The starting design is an antibody Fv directed at a STAS/SEC14 domain-containing protein from Sphingobium. All structures and binding effects described here come from computation, not experiment.

Target sequence: MRVFSPAARGHLAFEVRERDGCVRVFGAGLWSPDEAQAHFRALEQTILKLRRERAPVRVLVNLREAAVQTAQTADLMRTWTARIYRAADRVAVVCATTLLALQIRHVANVPNLATFQDVFLAEEWIGEPDPA

Starting design: VH: EVQLVQSGAEVKKPGSSVKVSCKASGGIFRNMGISWVRQAPGQGLEWMGGIFIYSGTANYAQKFQGRVTITADESTSTAYMELSSLRSEDTAVYYCARINKKQDIPLGSWGQGTLVTVSS VL: NFMLTQPHSVSESPGKTVTISCTRSSGNIEDNLVYWYQQRPGSAPTTVIYRNDKRPSGVPDRFSGSIDSSSNSASLTISGLKTEDEADYYCQSSDNTRETLVFGGGTKLTVL

Backbone model:
Amino acid sequence: MRVFSPAARGHLAFEVRERDGCVRVFGAGLWSPDEAQAHFRALEQTILKLRRERAPVRVLVNLREAAVQTAQTADLMRTWTARIYRAADRVAVVCATTLLALQIRHVANVPNLATFQDVFLAEEWIGEPDPA
Amino acid sequence: EVQLVQSGAEVKKPGSSVKVSCKASGGIFRNMGISWVRQAPGQGLEWMGGIFIYSGTANYAQKFQGRVTITADESTSTAYMELSSLRSEDTAVYYCARINKKQDIPLGSWGQGTLVTVSS
Amino acid sequence: NFMLTQPHSVSESPGKTVTISCTRSSGNIEDNLVYWYQQRPGSAPTTVIYRNDKRPSGVPDRFSGSIDSSSNSASLTISGLKTEDEADYYCQSSDNTRETLVFGGGTKLTVL
Repeated sequence: MRVFSPAARGHLAFEVRERDGCVRVFGAGLWSPDEAQAHFRALEQTILKLRRERAPVRVLVNLREAAVQTAQTADLMRTWTARIYRAADRVAVVCATTLLALQIRHVANVPNLATFQDVFLAEEWIGEPDPA
Repeated sequence: EVQLVQSGAEVKKPGSSVKVSCKASGGIFRNMGISWVRQAPGQGLEWMGGIFIYSGTANYAQKFQGRVTITADESTSTAYMELSSLRSEDTAVYYCARINKKQDIPLGSWGQGTLVTVSS
Repeated sequence: NFMLTQPHSVSESPGKTVTISCTRSSGNIEDNLVYWYQQRPGSAPTTVIYRNDKRPSGVPDRFSGSIDSSSNSASLTISGLKTEDEADYYCQSSDNTRETLVFGGGTKLTVL
């Protein structure tokens, strides 16, 4: 188990909101490849469970404190997001910086993803019904 | 066009509670995010909190945490703000406002306001 | 958390140009969206600028918004001032960390 400090190291965590099953991810700093790998592994298991009970899955990723990630971590993001997400899922990413938003849009392999600079707009977008 | 119509003015005594309503029309209520903003006489705008209807999740400004409760009733397309333990400093006009999705504006449409007067 | 600081009041003559500043106390202004609201006496606020520099339909093009990274501030500029522009003006941004909204203190514009 790795020990993390928000001031010196990255942090990735998630929780499931009970009312609607929305997965809320919080990211800060610069993530190591090992931390990213562990995060995505746990996230995948959670999303598989959610998909059996309620589909499609909605994910709000708040990267308000995150830095632009290394190429190595970005490659992990590309691989894992392609593995985890399906076309019906919704992923909103709140980015602290314009550069991080560009990285996320370039790297994340998610069919239905949008980036936001405002958490209220992201939350509203997540709540939209799927097209018929 | 989404319209927000609020309940009428109220006069309250210190220590009591007030519950202001905000009825939405002209949209899909479940998809809305509704905020509550107050303005004391001669003062600026102050965000109190908000709710996203689809999740029922409310967020509050730290100043009001513990005294404000924001809820919604989908069957009537109505959001509510309840403020407890009222003081004279809570005399203000209370507005509801919603996100404008087309223009990505967090407070894009506003209700007409509800005056709450707290006096002995 | 952060604060948005505005001048308490500004005044200018009809036909002239006024600029209202909105200074962010922490975090970078360029990484966050700024909104501007106009409030006439007795009325609810209305949006005059959204997402830093965009005008809603119906807002005259003499209203413009800008960001200055060096001073960590946003500005609302009103050119060709008219007497009907006399109002209170508020800037606003979201606190994405706390998931709250933050208003500036407001600026009273007087058109003399």

Binder residues are marked HC (heavy chain) or LC (light chain), and unmarked residues belong to the target. Numbering runs sequentially along each chain rather than following an antibody scheme.

The Fv sits on the target helix spanning Val119 to Gly127. HC Trp47, HC Phe52, HC Ile99 and LC Leu101 gather around Phe120, while Glu124 meets the backbone of HC Gly33 and forms a salt bridge with HC Lys101. HC Tyr54 hydrogen-bonds to Arg17 and Glu123. The light chain loops cover Gln117 to Val119 and reach Arg24, Arg64 and Glu65. This design is the first lead.

## HC 101 and LC 97

What happens with histidine in place of HC Lys101 and isoleucine in place of LC Thr97?

The pair is predicted to boost binding, and this variant becomes the current lead. Histidine gives up the salt bridge to Glu124 but lies against Leu121, Glu124, Trp125 and Glu128, with a backbone hydrogen bond to Glu124 and another bond to Glu128. Isoleucine trades threonine's hydrogen bonds to Arg64 and Glu65 for packing against both, plus a backbone bond to Arg2. Nearby, HC Lys102 gains a salt bridge to Glu128. Broader packing plausibly helps, though neither mutation can be credited alone.

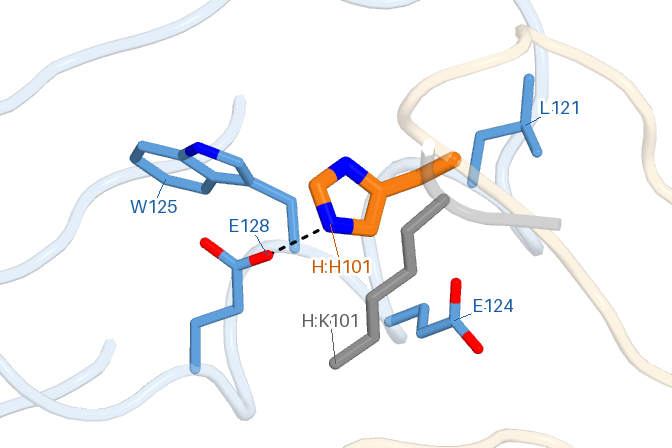
Histidine (orange) in place of HC Lys101 (gray), with target Leu121, Glu124, Trp125 and Glu128 in blue. Dashes in these pictures mark polar contacts in a single prediction; the discussion ignores those that don't recur across predictions.

## HC 101

How does asparagine fare in place of HC His101?

Predicted binding is reduced, so histidine stays. Asparagine still touches Glu124 and hydrogen-bonds to Glu128, but it loses Leu121 and Trp125, and the backbone bonds to Glu124 from this position and HC Gly33 disappear. The ring seems to cover the helix in a way a small amide cannot.

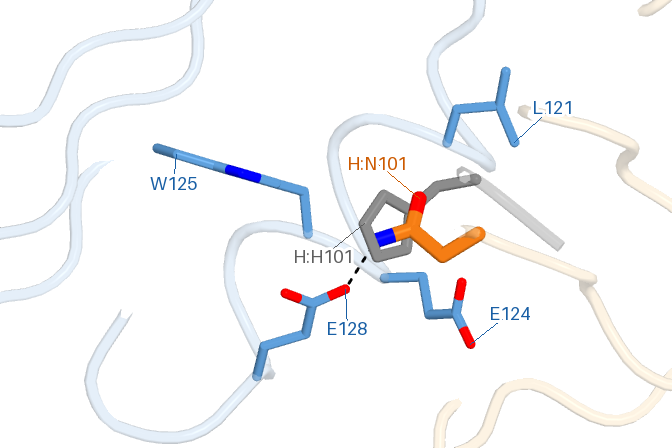
Asparagine in place of HC His101, beside target Leu121, Glu124, Trp125 and Glu128.

## HC 57 and HC 100

What follows from aspartate in place of HC Thr57 together with leucine in place of HC Asn100?

The predicted effect is strongly negative, and both are dropped. In the current lead, the threonine only grazes Arg17 and Arg19, and the asparagine Leu121 and Glu124. The variant cannot be placed reliably on the target. Such faint contacts do not explain the loss or show which mutation causes it.

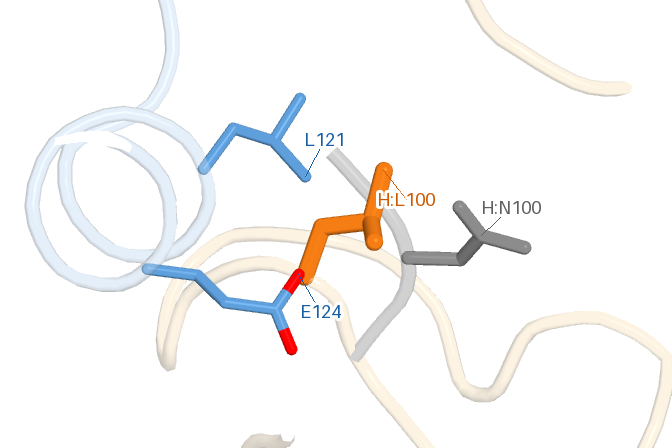
Leucine in place of HC Asn100, overlaid on the earlier design's pose near target Leu121 and Glu124.

## HC 55

What does glutamate do in place of HC Ser55?

It is computed to be highly unfavorable, and serine is kept. Serine rests against Asp20, whereas the variant has no dependable binding geometry. A longer, acidic side chain could crowd this spot or repel Asp20.

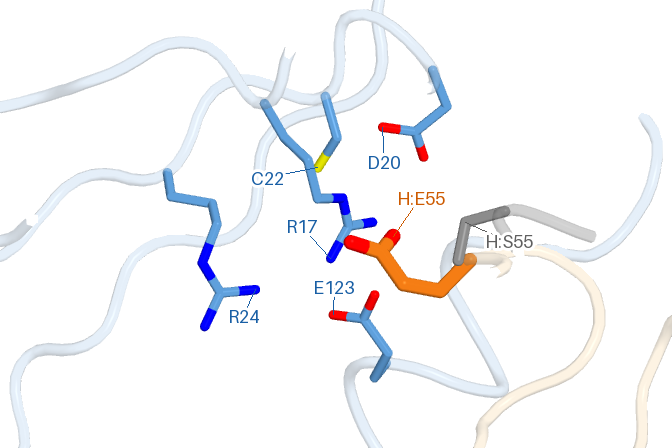
Glutamate in place of HC Ser55, overlaid on the earlier design's pose with target Arg17, Asp20, Cys22, Arg24 and Glu123.

## HC 33 and HC 55

How about arginine in place of HC Ser55, along with asparagine in place of HC Gly33?

This variant is expected to be a much weaker binder and is set aside. Arginine forms a salt bridge with Glu123 but comes close to the like-charged Arg24. Asparagine loses glycine's backbone bond to Glu124 and scarcely reaches Phe120. The aromatic contacts suffer too: HC Trp47 leaves Phe120, HC Phe52 leaves Glu124, and HC Tyr54 loses its bond to Arg17. Added bulk at either position may displace the heavy chain.

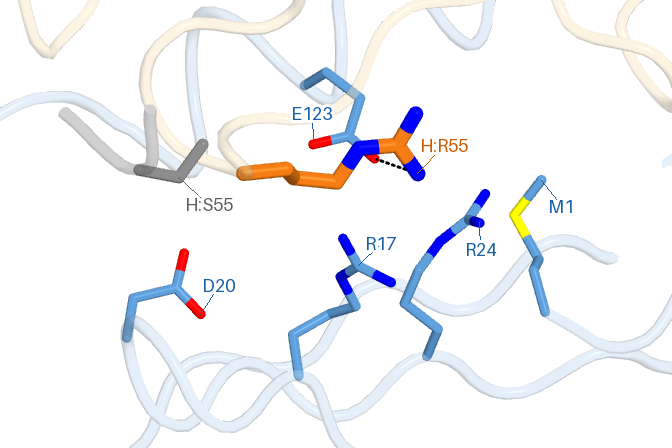
Arginine in place of HC Ser55, with target Met1, Arg17, Asp20, Arg24 and Glu123.

## HC 55 again

What is the effect of uncharged glutamine in place of HC Ser55?

Predicted binding is greatly reduced, and the current lead stands. Glutamine exchanges the Asp20 contact for hydrogen bonds to Arg17 and Glu123. Meanwhile HC Tyr54 loses its own bond to Arg17, HC Lys102 parts from Glu128, and LC Glu99 ends up near the acidic Glu123. Acidic, basic and neutral replacements all appear in poor variants, which suggests that size matters more than charge here.

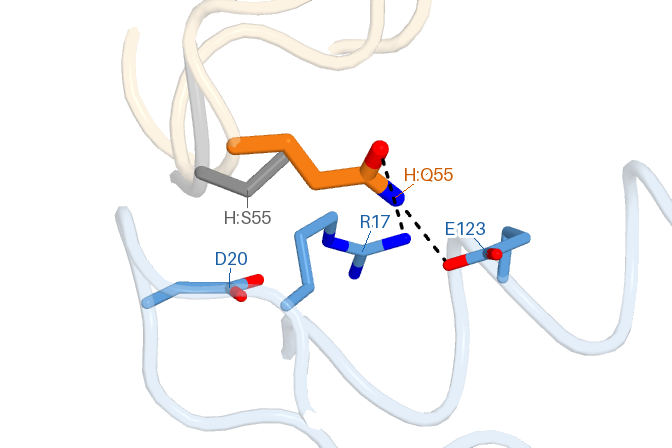
Glutamine in place of HC Ser55, near target Arg17, Asp20 and Glu123.

## LC 99

How does the design respond to tryptophan in place of LC Glu99?

The mutation is computed to be favorable and joins the current lead. Glutamate pairs with Arg24 and touches Val119, while tryptophan spreads over Val119, Phe120 and Glu123. Elsewhere, HC Arg98 gains a salt bridge to Glu124, although HC His101 loses some packing and HC Lys102 loses Glu128. Covering the helix's nonpolar patch is apparently worth more than the original charge pair.

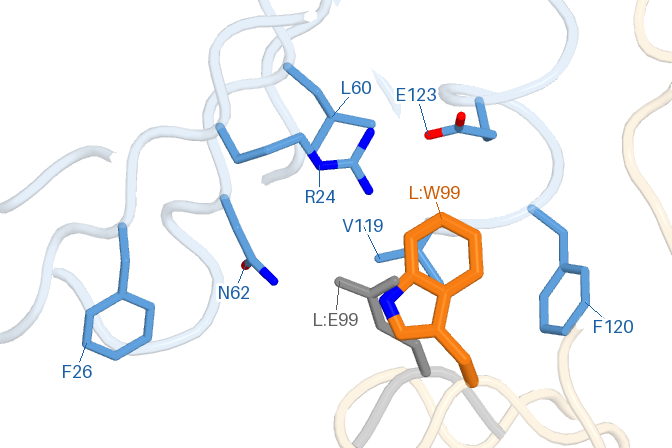
Tryptophan in place of LC Glu99, among target Arg24, Phe26, Leu60, Asn62, Val119, Phe120 and Glu123.

## LC 27

What comes of phenylalanine in place of LC Gly27?

It is predicted to diminish binding, so glycine remains. Neither residue holds a lasting contact with the target. HC His101 regains Leu121 as HC Asp104 loses it, and LC Asp31 leaves Ala96. Direct contacts offer no explanation, but the loop may depend on glycine's backbone freedom.

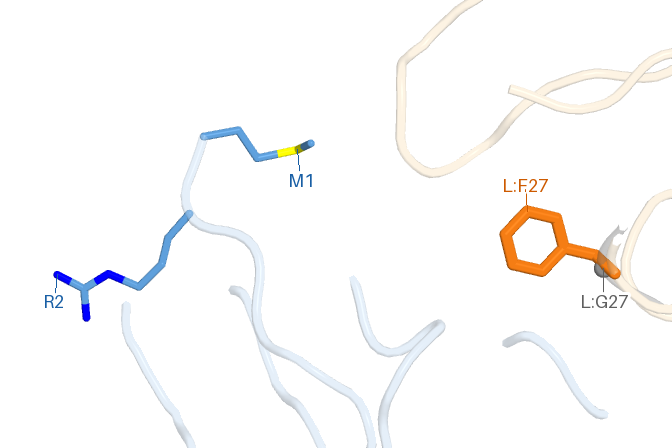
Phenylalanine in place of LC Gly27, with target Met1 and Arg2.

## HC 99

Where does serine in place of HC Ile99 leave the design?

Predicted binding is essentially unchanged, and the current lead keeps isoleucine. Packing against Phe120 and Glu124 gives way to a hydrogen bond with Glu124. HC Arg98 loses its salt bridge, while LC Ser94 picks up Phe120 and LC Trp99 reaches Arg24. The gains and losses appear to cancel.

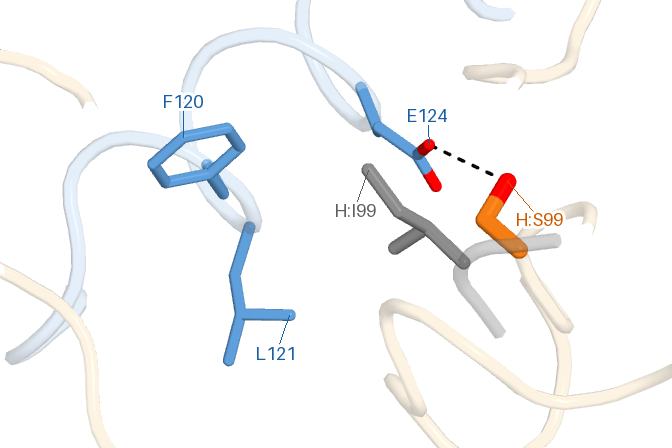
Serine in place of HC Ile99, beside target Phe120, Leu121 and Glu124.

## HC 31 and LC 32

What results from leucine in place of HC Asn31 and tyrosine in place of LC Asn32?

Together they are computed to be very unfavorable, and neither is retained. Leucine touches Pro129 just as asparagine does. Tyrosine lies against Arg64 but gives up the hydrogen bond to it, and HC Ile99 loses Phe120, despite some new light chain contacts. Arg64 may prefer a compact polar partner, though the two mutations cannot be separated.

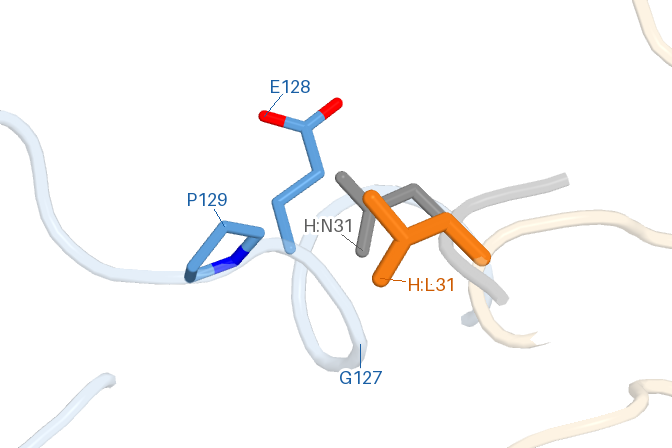
Leucine in place of HC Asn31, near target Gly127, Glu128 and Pro129.

## LC 96

How does alanine perform in place of LC Asn96?

It is predicted to diminish binding sharply, so asparagine stays. Asparagine fits against Arg64 and Val119 and hydrogen-bonds to the backbone of Val119. With alanine, no trustworthy arrangement of the complex emerges. A methyl group cannot make that bond, which probably anchors the loop.

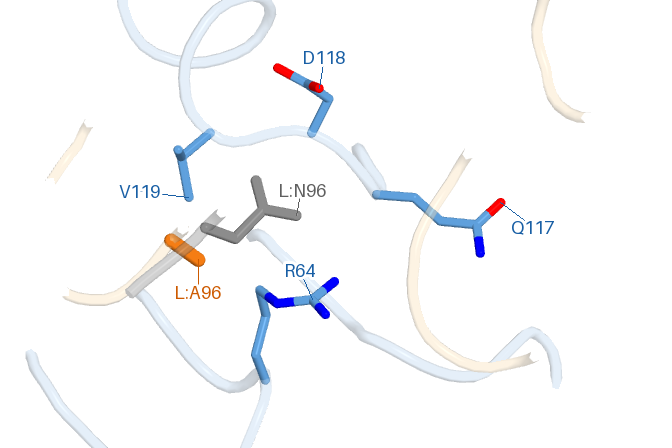
Alanine in place of LC Asn96, overlaid on the earlier design's pose with target Arg64, Gln117, Asp118 and Val119.

## LC 27 and LC 96

What about lysine in place of both LC Gly27 and LC Asn96?

A far weaker binder is expected, and the current lead is kept. Glycine has no stable target contact to lose, but asparagine's bond to Val119 is again at stake. The variant's placement is too uncertain to read contacts from. Lysine at LC 96 would remove the amide and bring positive charge near Arg64, though the other lysine may contribute too.

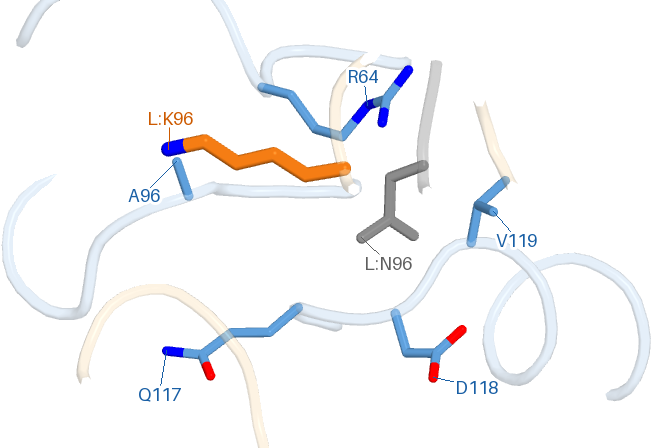
Lysine in place of LC Asn96, overlaid on the earlier design's pose with target Arg64, Ala96, Gln117, Asp118 and Val119.

## LC 31

What changes with serine in place of LC Asp31?

The predicted effect is large and negative, so aspartate is retained. Serine preserves the backbone hydrogen bond to Arg64 but loses the salt bridge with Arg2 and the contact with Ala96. With these arginines nearby, the missing negative charge is a likely cause.

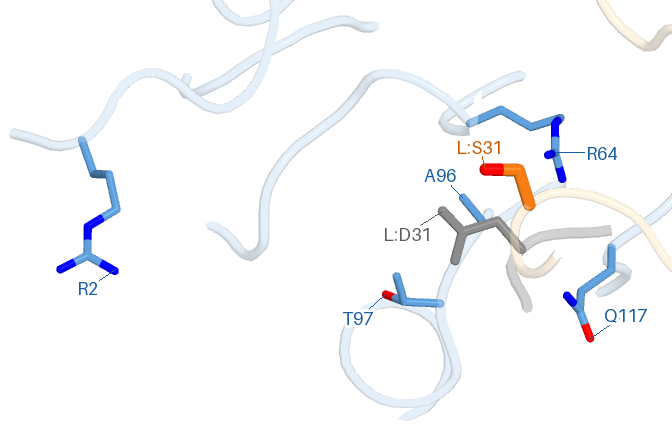
Serine in place of LC Asp31, with target Arg2, Arg64, Ala96, Thr97 and Gln117.

## LC 32

How does aspartate in place of LC Asn32 compare?

Predicted binding is improved, making this variant the current lead. A side chain of nearly the same shape turns the hydrogen bond with Arg64 into a salt bridge, and HC His101 regains packing against Leu121 and Glu124. These gains seem to outweigh the costs: LC Arg24 now sits near the target's Arg64, LC Asp31 loses its backbone bond to that residue, and HC Asp104 leaves Leu121.

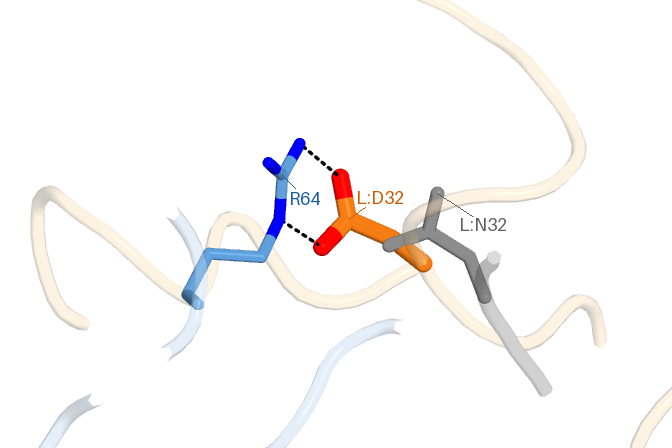
Aspartate in place of LC Asn32, next to target Arg64.

## LC 33 and LC 96

What do serine in place of LC Leu33 and aspartate in place of LC Asn96 do together?

They are computed to be unfavorable and are not carried forward. Serine hydrogen-bonds to Gln117 where leucine packs against it, and LC Arg51 loses its bond to that residue. Aspartate keeps most of asparagine's contacts, including the Val119 backbone, but loses the Gln117 backbone and sits near Asp118. Repulsion and the loss of a hydrogen bond donor could explain the result, although serine may share the blame.

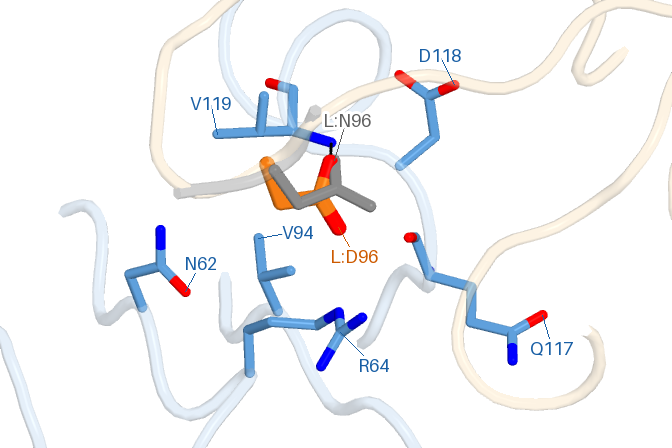
Aspartate in place of LC Asn96, among target Asn62, Arg64, Val94, Gln117, Asp118 and Val119.

## LC 97 and LC 100

How does a variant with glutamine in place of LC Ile97 and isoleucine in place of LC Thr100 fare?

Predicted binding is much reduced, and the current lead holds. Glutamine hydrogen-bonds to Glu65 but gives up packing against Arg64 and Glu65. At LC 100, either residue merely brushes Phe120. Farther away, HC His101 loses Leu121, Trp125 and its backbone bond to Glu124, suggesting a wider shift that cannot be assigned to one mutation.

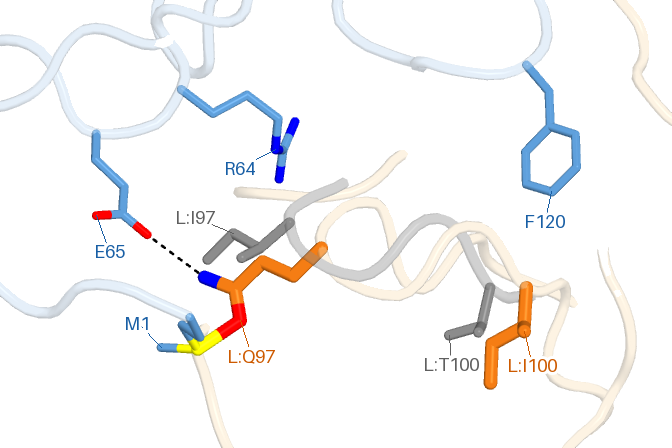
Glutamine in place of LC Ile97 and isoleucine in place of LC Thr100, with target Met1, Arg64, Glu65 and Phe120.

## LC 51

What is the outcome with asparagine in place of LC Arg51?

The predicted effect is about neutral, and arginine stays. Its hydrogen bond to Gln117 disappears, and the shorter asparagine makes no persistent target contact, so that bond appears to contribute little.

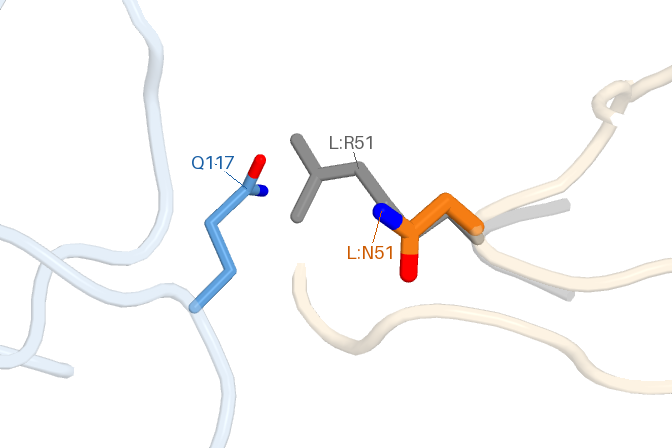
Asparagine in place of LC Arg51, with target Gln117.

## The resulting design

The best design overall carries histidine in place of HC Lys101, aspartate in place of LC Asn32, isoleucine in place of LC Thr97 and tryptophan in place of LC Glu99. It is expected to be a far stronger binder than the start, and its interface is modelled with confidence.

Final design: VH: EVQLVQSGAEVKKPGSSVKVSCKASGGIFRNMGISWVRQAPGQGLEWMGGIFIYSGTANYAQKFQGRVTITADESTSTAYMELSSLRSEDTAVYYCARINHKQDIPLGSWGQGTLVTVSS VL: NFMLTQPHSVSESPGKTVTISCTRSSGNIEDDLVYWYQQRPGSAPTTVIYRNDKRPSGVPDRFSGSIDSSSNSASLTISGLKTEDEADYYCQSSDNIRWTLVFGGGTKLTVL

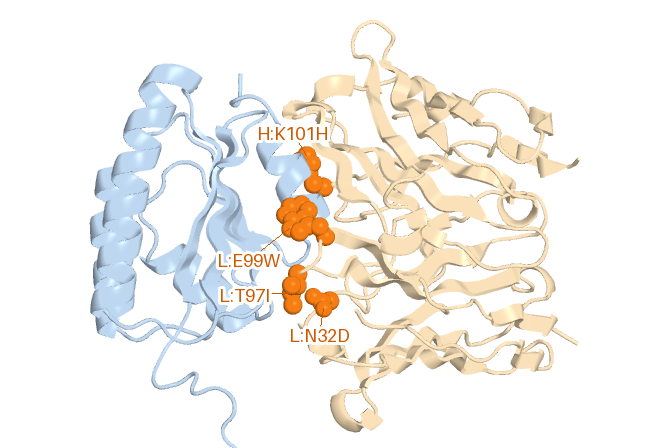
The whole final complex, with the target pale blue, the binder pale orange and side chains that differ from the start as orange spheres.

## What this target wants

The predictions favor broad coverage of the target helix. HC Trp47, HC Phe52 and LC Leu101 surround Phe120, and HC Tyr54 bonds to Arg17 and Glu123, though none of these is varied here. Rings are favored at LC 99, where tryptophan finally covers Arg24, Leu60, Val119 and Glu123, and at HC 101, where histidine combines packing with hydrogen bonds.

Around Arg64, the predictions favor aspartates at LC 31 and LC 32, both of which end up in salt bridges with it. LC 96 is best served by asparagine, whose neutral amide bonds to the target backbone. Isoleucine appears to suit LC 97, although it is only assessed alongside other mutations.

The models argue against long side chains at HC 55, loss of the charge at LC 31, and replacement of LC Asn96 or LC Gly27. Paired mutations also suggest caution at HC Gly33, HC Thr57 and HC Asn100. There is more freedom at HC 99 and LC 51, where serine and asparagine, respectively, leave predicted binding about the same.